# Reading a nanobody interface on an Alteromonadales acyltransferase

The target is an acyltransferase from Alteromonadales; the sequence shown may be only one domain of it.

Target: MIHYLVLVKRLLQKVFNSFLVRENCIKKNILISKGFNKSRKNTIRLVGSNIYFGKNCHVGANVTVSSFVMVASNVSFVGSDHDISNPDEVMFYSGRAEMRDIFLEDNVWIGHGAIVMDGVSVLEGSVVAAGSVVTKTFPKYSIIGGNPAKLIRSRL

The binder is a nanobody, numbered straight along its chain rather than by an antibody scheme.

Starting nanobody: QVQLVESGGGLVQAGGSLRLSCAASGFAISRVSVHWYRQAPGKEREWVAAISKDGARTHYADSVKGRFTISRDNAKNTVYLQMNSLKPEDTAVYYCNVVLRITTLLPKEYWGQGTQVTVSA

Co-folded model of the target and the binder:
């Protein structure tokens, strides 16, 4: 009886998540943990399969996710920054910078508590260390870490 | 009015090439990333490729990597999909897709009508 309750709960969660992200999470093997929050201004495209999101992830940018992607808990995708290009302008009244997309390629692992800025692609086979703030794109198979994140080393 | 129109589909033998176009009207295509999808009969629509709005980044499904190239010409308000080394399994209706926030509250998905690609053995 307990096993049936767990199976039903898991199935209901996948059905709910399928509506939340507008993808078939059962067929694509997509698992989204609790506390997932997507801004209504943004679109998430889960175009691959075998995708995992840890607890309390936040989607505040437009994100496209390919296959075999692991996003740990407390990861944030962040966009819509104020324009800071004119130091004589009060930032509270400055316009917003043009919003750009985030792409997570195949075989990517994003560590716990990382922040990924809009316009960044995390390229195939790369690892983002926990707590990193990723502000630019690095080569495929990179280990990326820090705030602001830098190339730690290649996996190749 | 926002509209996407795909063209350039047709019948081609395996190993051949086609170039698809996605022409936008009612908005500047430079405002958005553009995605190509395809749908074969009896199958779910599948993602094929994407290009960022500035064209600096392109991404491809594994099934098409090395054979397909997505590009954009913002001056012509058009995105292209160059398809080389075509296989019978590439047979599908091909669609372009954008998500655009017009002055309203929420982003809206827009799809073209699709263009048929048929690859004979």

Every structure and every binding change described here comes from a computational model judging predicted interfaces, not from a laboratory measurement.

## The third loop, from base to tip

The first candidate carries two mutations in CDR3: V to P at position 98 and E to K at position 109. In the starting design, V98 rests lightly against the target's R45, while E109 forms a salt bridge with the target's R22. The predicted grip of the V98P, E109K variant on the target loosens dramatically. The model finds no placement it trusts, so there are no new contacts to read. Putting a positive lysine where a negative glutamate faced R22 plausibly hurts, but the proline came along too, and the two effects can't be separated. The starting design stays the best so far.

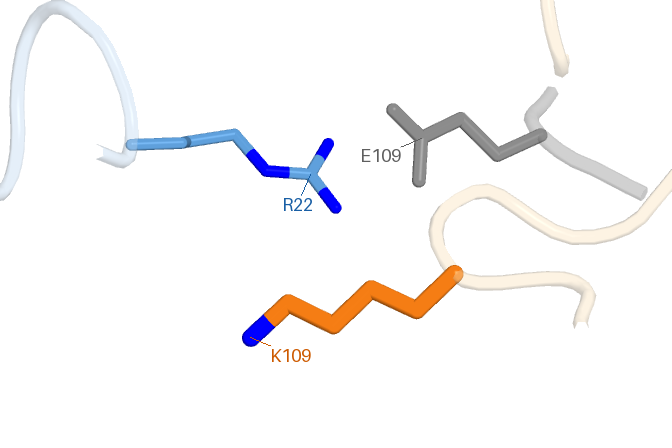
Close-up of E109K near the target's R22, laid onto the earlier design's pose, with the old side chain in gray, the new one in orange and the target in blue. The close-ups each come from a single predicted structure, whose polar contacts are dashed; the text goes by what most predictions agree on, which may be fewer bonds.

The next candidate pairs K to R at position 53, in CDR2, with P to G at position 107, in CDR3. K53 hydrogen-bonds to the backbone of the target's M99, and P107 packs against the target's K41. Shown here is a binder carrying K53R and P107G, which is predicted to outperform the best design so far. R53 now lies against E98 and R100 of the target, despite sharing R100's positive charge, and G107 keeps only light contact with R40 and K41. Elsewhere, the binder's R31 packs on E98, while S33 and H35 both engage D101. Arginine's longer side chain may help it reach E98, though the glycine could matter as much. Both mutations are carried forward.

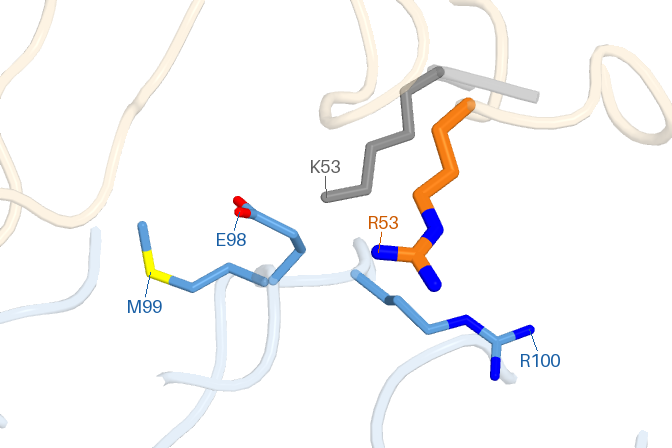
Close-up of K53R with the target's E98, M99 and R100.

Now L to Y at position 105, near the tip of CDR3. L105 only grazes the target's R40 and K41. Predicted call: this one does nothing much to binding. Y105 grazes the same two residues, so the likely reading is that this spot sits at the margin of the interface, where a larger aromatic ring finds little to hold. The best design so far keeps its leucine.

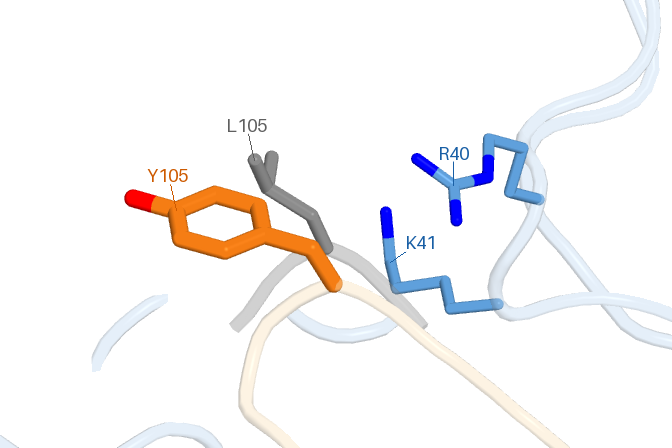
Close-up of L105Y beside the target's R40 and K41.

## The first loop and its neighbors

This candidate combines S to N at position 33, in CDR1, with L to M at position 100, in CDR3. S33 packs against the target's D101, and L100 lightly touches M99. The S33N, L100M variant probably binds the target much worse, according to the model. Yet N33 gains a hydrogen bond to D101, and M100 touches M99 just as L100 did. Other contacts shift both ways: the binder's H35 and A50 now pack on F103, while W47 loses its packing there and H59 loses a hydrogen bond to S121. The contacts don't explain so large a drop, and neither mutation can be singled out. The best design so far is unchanged.

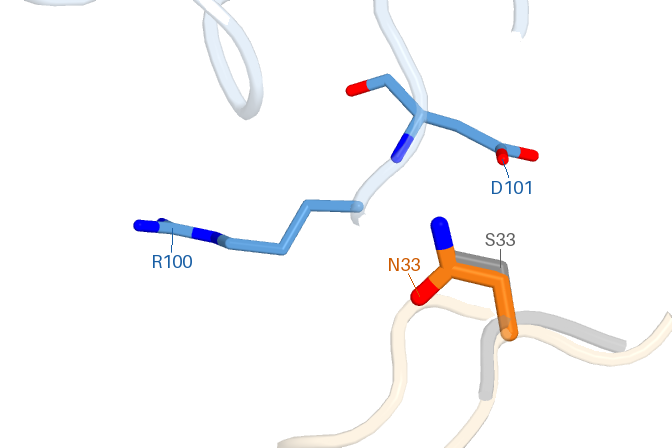
Close-up of S33N with the target's R100 and D101.

Next comes T to P at position 104, in CDR3. T104 has slight contact with the target's K41 and R96. With T104P in place, the binder plausibly binds the target about the same, by the model's estimate. P104 keeps those slight contacts. E44 gains a hydrogen bond to the target's N24, while Y37 and H59 lose theirs to R45 and S121. A residue this lightly engaged probably has little say in binding. The proline is not carried forward here.

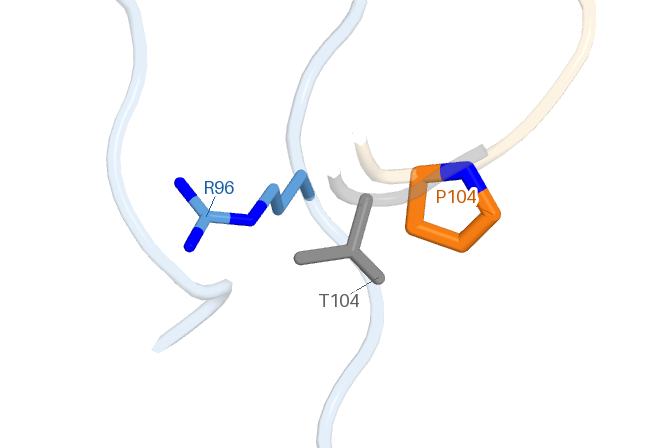
Close-up of T104P near the target's R96.

Two mutations follow: H to E at position 35, in CDR1, and R to Y at position 57, in CDR2. H35 packs on the target's R45 and T64 and hydrogen-bonds to R45 and D101; R57 packs on T137. The sequence containing H35E and R57Y is predicted to bind the target far more loosely. No reliable pose emerges. Glutamate could attract R45, but it also brings negative charge toward D101, which may be part of the trouble. The R57Y change leaves that uncertain, and the best design so far stands.

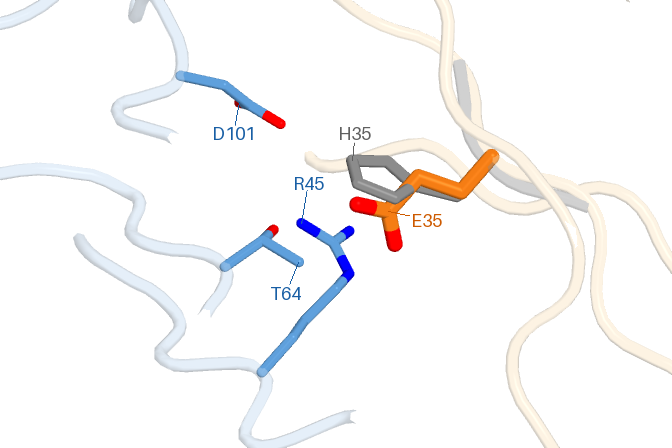
Close-up of H35E with the target's R45, T64 and D101, laid onto the earlier design's pose.

Position 33 returns alone, this time S to F. The serine still sits against the target's D101. The predicted grip of the S33F variant on the target loosens severely, and the model can't settle on a trustworthy interface. Phenylalanine is much bulkier than serine and can't hydrogen-bond through its side chain, a poor match for a tight spot beside an acidic residue. Serine stays.

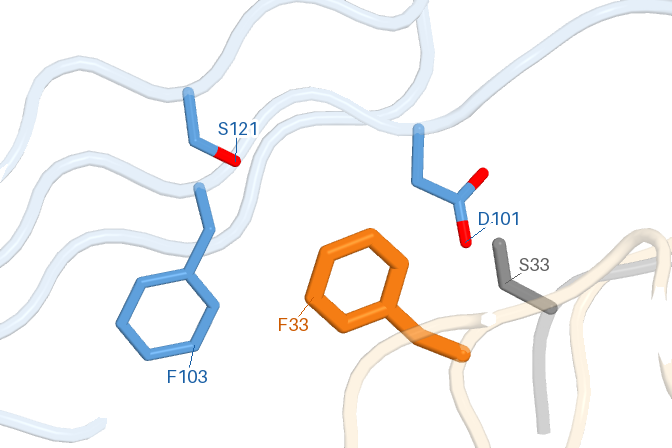
Close-up of S33F with the target's D101, F103 and S121.

## Back to the third loop, where it meets the first

Here V to A at position 99 joins T to P at position 104, both in CDR3. V99 packs on the target's T43, and T104 again makes only slight contact with K41 and R96. Shown here is the binder carrying V99A and T104P, which is predicted to outperform the best design so far. A99 rests lightly among T43, R45 and N62, and E109 now packs on T43. Some hydrogen bonds disappear, including H35's to D101. Since T104P alone came out about even, the gain likely depends on V99A, perhaps because the smaller side chain relieves crowding. The pair is carried forward.

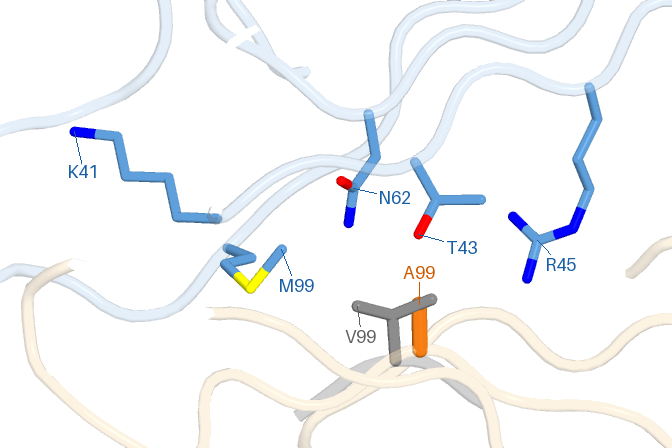
Close-up of V99A with the target's K41, T43, R45, N62 and M99.

Next is G to R at position 107, in CDR3. G107 shares a backbone-to-backbone hydrogen bond with the target's R40. Predicted call: binding drops sharply. The model offers no dependable pose. Arginine adds both bulk and positive charge beside R40 and K41, and repulsion is a plausible reason. Glycine remains.

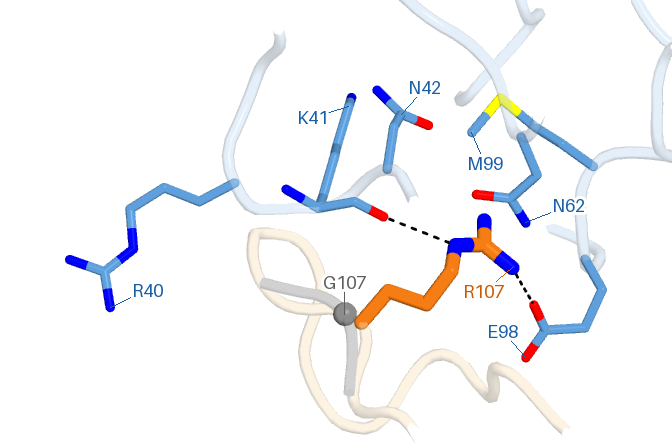
Close-up of G107R with the target's R40, K41, N42, N62, E98 and M99.

The following candidate pairs H to I at position 35 with A to G at position 99. H35 packs on the target's R45 and T64 and hydrogen-bonds to R45; A99 touches T43, R45 and N62 lightly. The H35I, A99G variant probably binds the target much worse, the model suggests, again without a credible pose. Isoleucine can't replace histidine's hydrogen bond, which may explain part of the loss, but glycine's share is unknown. Neither mutation is kept.

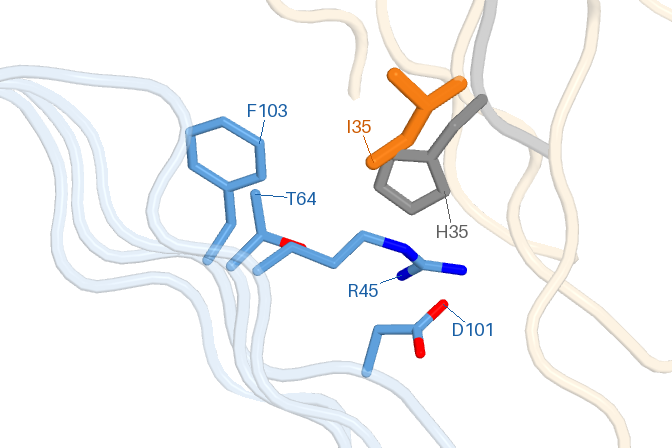
Close-up of H35I with the target's R45, T64, D101 and F103.

## The second loop and the F103 patch

A to P at position 50 changes the start of CDR2, where A50 packs on the target's F103. With A50P in place, the binder plausibly binds the target far worse, by prediction. P50 makes only slight contact with F103, and R57 loses its packing on T137. Proline's rigid ring may disturb the local backbone. Alanine stays in the best design so far.

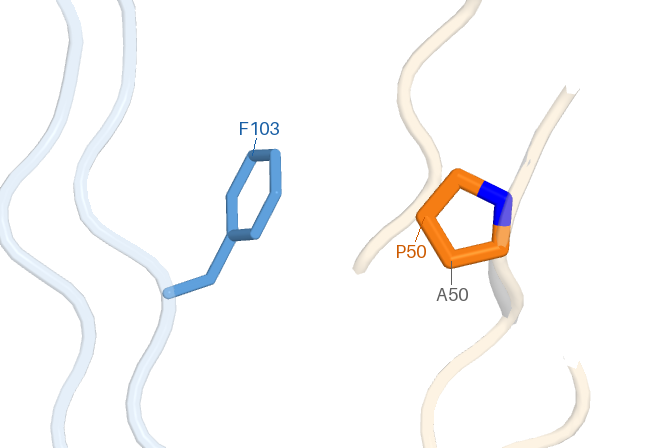
Close-up of A50P against the target's F103.

Position 53 now goes from R to E. R53 packs on the target's R100 and hydrogen-bonds to the backbone of M99. The sequence containing R53E is predicted to bind the target more tightly. E53 still packs on R100 and hydrogen-bonds to the backbone of D101, although its charge matches that of D101's side chain. H35 and R57 both gain packing on F103, and R57 also bonds to D101's backbone. A negative side chain beside the positive R100 is a likely advantage over another arginine. E53 is carried forward.

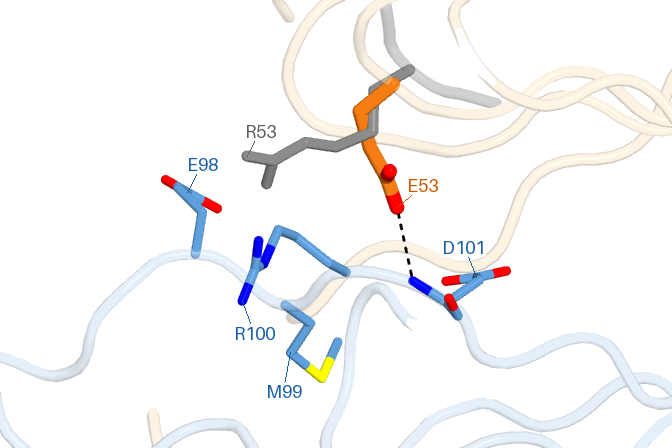
Close-up of R53E with the target's E98, M99, R100 and D101.

The next pair is E to K at position 53 and G to R at position 107. E53 has the contacts just described, and G107 holds its backbone bond with R40. The predicted grip of the E53K, G107R variant on the target loosens drastically, with no trustworthy pose. G107R already did this alone in an earlier background, so it may suffice here; the cost of lysine can't be isolated. Both changes are dropped.

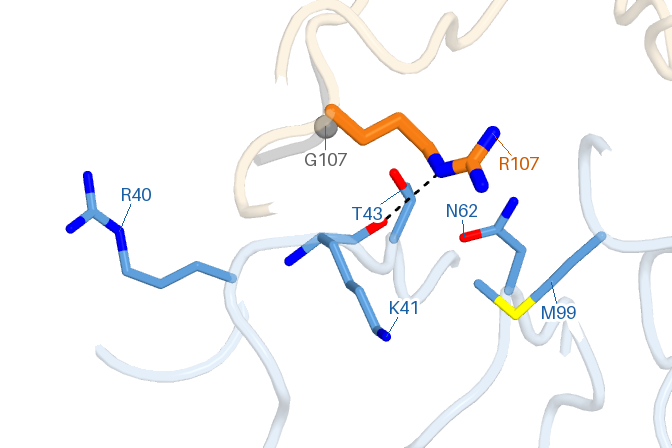
Close-up of G107R with the target's R40, K41, T43, N62 and M99.

R to L at position 57 now arrives with R to Y at position 101, in CDR3. R57 packs on the target's F103 and G119 and hydrogen-bonds to S121 and to the backbones of D101 and G119. R101 packs on K41 and M99, with hydrogen bonds to S80 and the backbone of A97. Shown here is the binder carrying R57L and R101Y, which is predicted to fall far short of the best design so far. L57 only skims S121 and L123, while Y101 keeps its packing but loses both hydrogen bonds. Lost polar contacts at the two sites probably contribute, in unknown proportions. Both arginines remain.

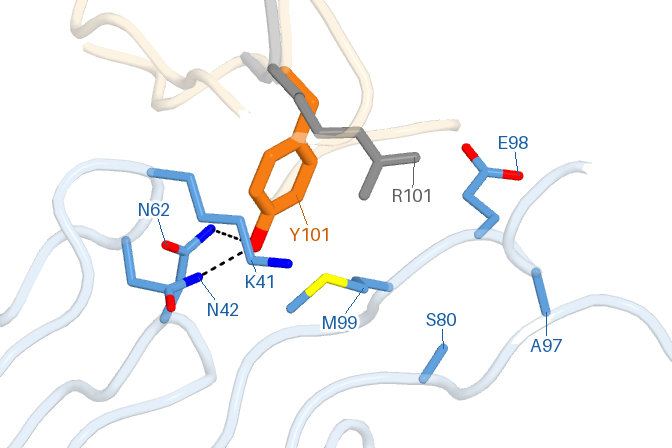
Close-up of R101Y with the target's K41, N42, N62, S80, A97, E98 and M99.

Position 57 is then tried alone, R to W. The arginine has the same packing and hydrogen bonds as before. Predicted call: reduced binding, a clear loss. W57 lightly touches G119 and S121, and both H35 and A50 lose their packing on F103. Tryptophan's large ring doesn't replace arginine's several hydrogen bonds, a likely reason for the decline. Arginine stays.

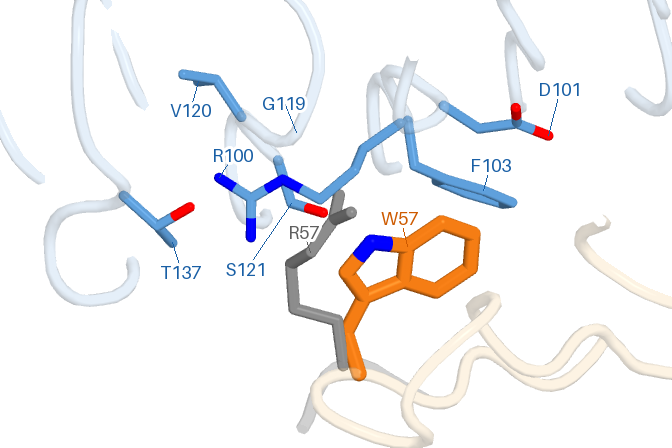
Close-up of R57W with the target's R100, D101, F103, G119, V120, S121 and T137.

One more CDR2 mutation is H to R at position 59. H59 packs on the target's F103 and E105 and hydrogen-bonds to E105 and S121. The H59R variant probably binds the target much worse, in the model's view. R59 nevertheless forms a salt bridge with E105 and a hydrogen bond to S66. At the same time, R57 loses its bonds to the backbones of D101 and G119, which may offset the gain, though the contacts don't fully account for the size of the drop. Histidine is retained.

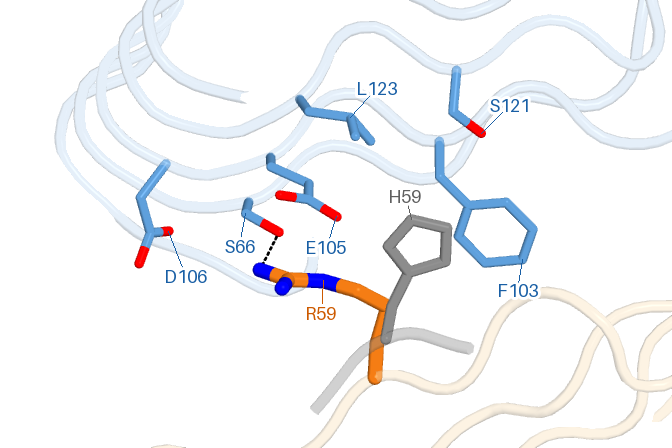
Close-up of H59R with the target's S66, F103, E105, D106, S121 and L123.

## The best design overall

The best design overall carries K53E, V99A, T104P and P107G relative to the start, and is predicted to bind far better than it.

Best nanobody: QVQLVESGGGLVQAGGSLRLSCAASGFAISRVSVHWYRQAPGKEREWVAAISEDGARTHYADSVKGRFTISRDNAKNTVYLQMNSLKPEDTAVYYCNVALRITPLLGKEYWGQGTQVTVSA

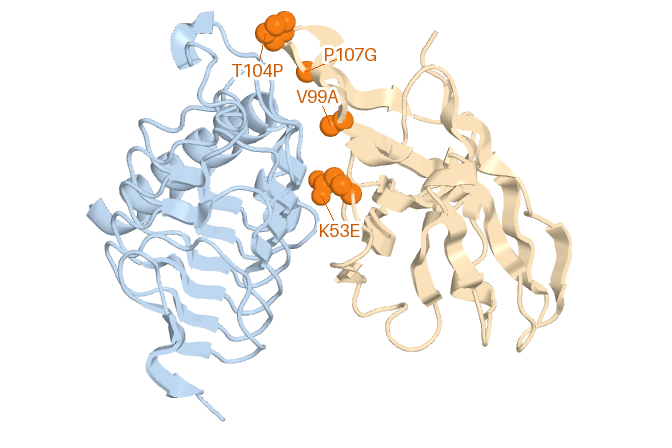
The whole complex, with the target in pale blue, the binder in pale orange and the side chains that differ from the start as orange spheres.

## What this target wants from a binder

The predictions favor a CDR2 that reads the target's R100 to F103 stretch closely. Position 53 does best with glutamate, beside R100. Position 57 favors arginine, whose hydrogen bonds tryptophan alone fails to replace; tyrosine and leucine also fared badly, but in paired changes. Position 59 favors histidine, even over an arginine that gains a salt bridge. Position 50 wants a small residue that packs on F103, and not proline.

In CDR1, serine at 33 suits the space by D101: phenylalanine fails alone, asparagine only in company. Histidine at 35 looks valuable for both packing and hydrogen bonding near R45, though both replacements were tested alongside other mutations.

In CDR3, alanine at 99 looks better than valine, while glycine there remains unresolved. Glycine at 107 suits the positive ground around R40 and K41; arginine is best avoided. Arginine at 101 makes useful-looking polar contacts, but its value was never isolated. Positions 104 and 105 appear tolerant, so effort is better spent elsewhere. The broad lesson is to match charge locally, keep tight spots small, and not assume that one added contact means a better predicted binder.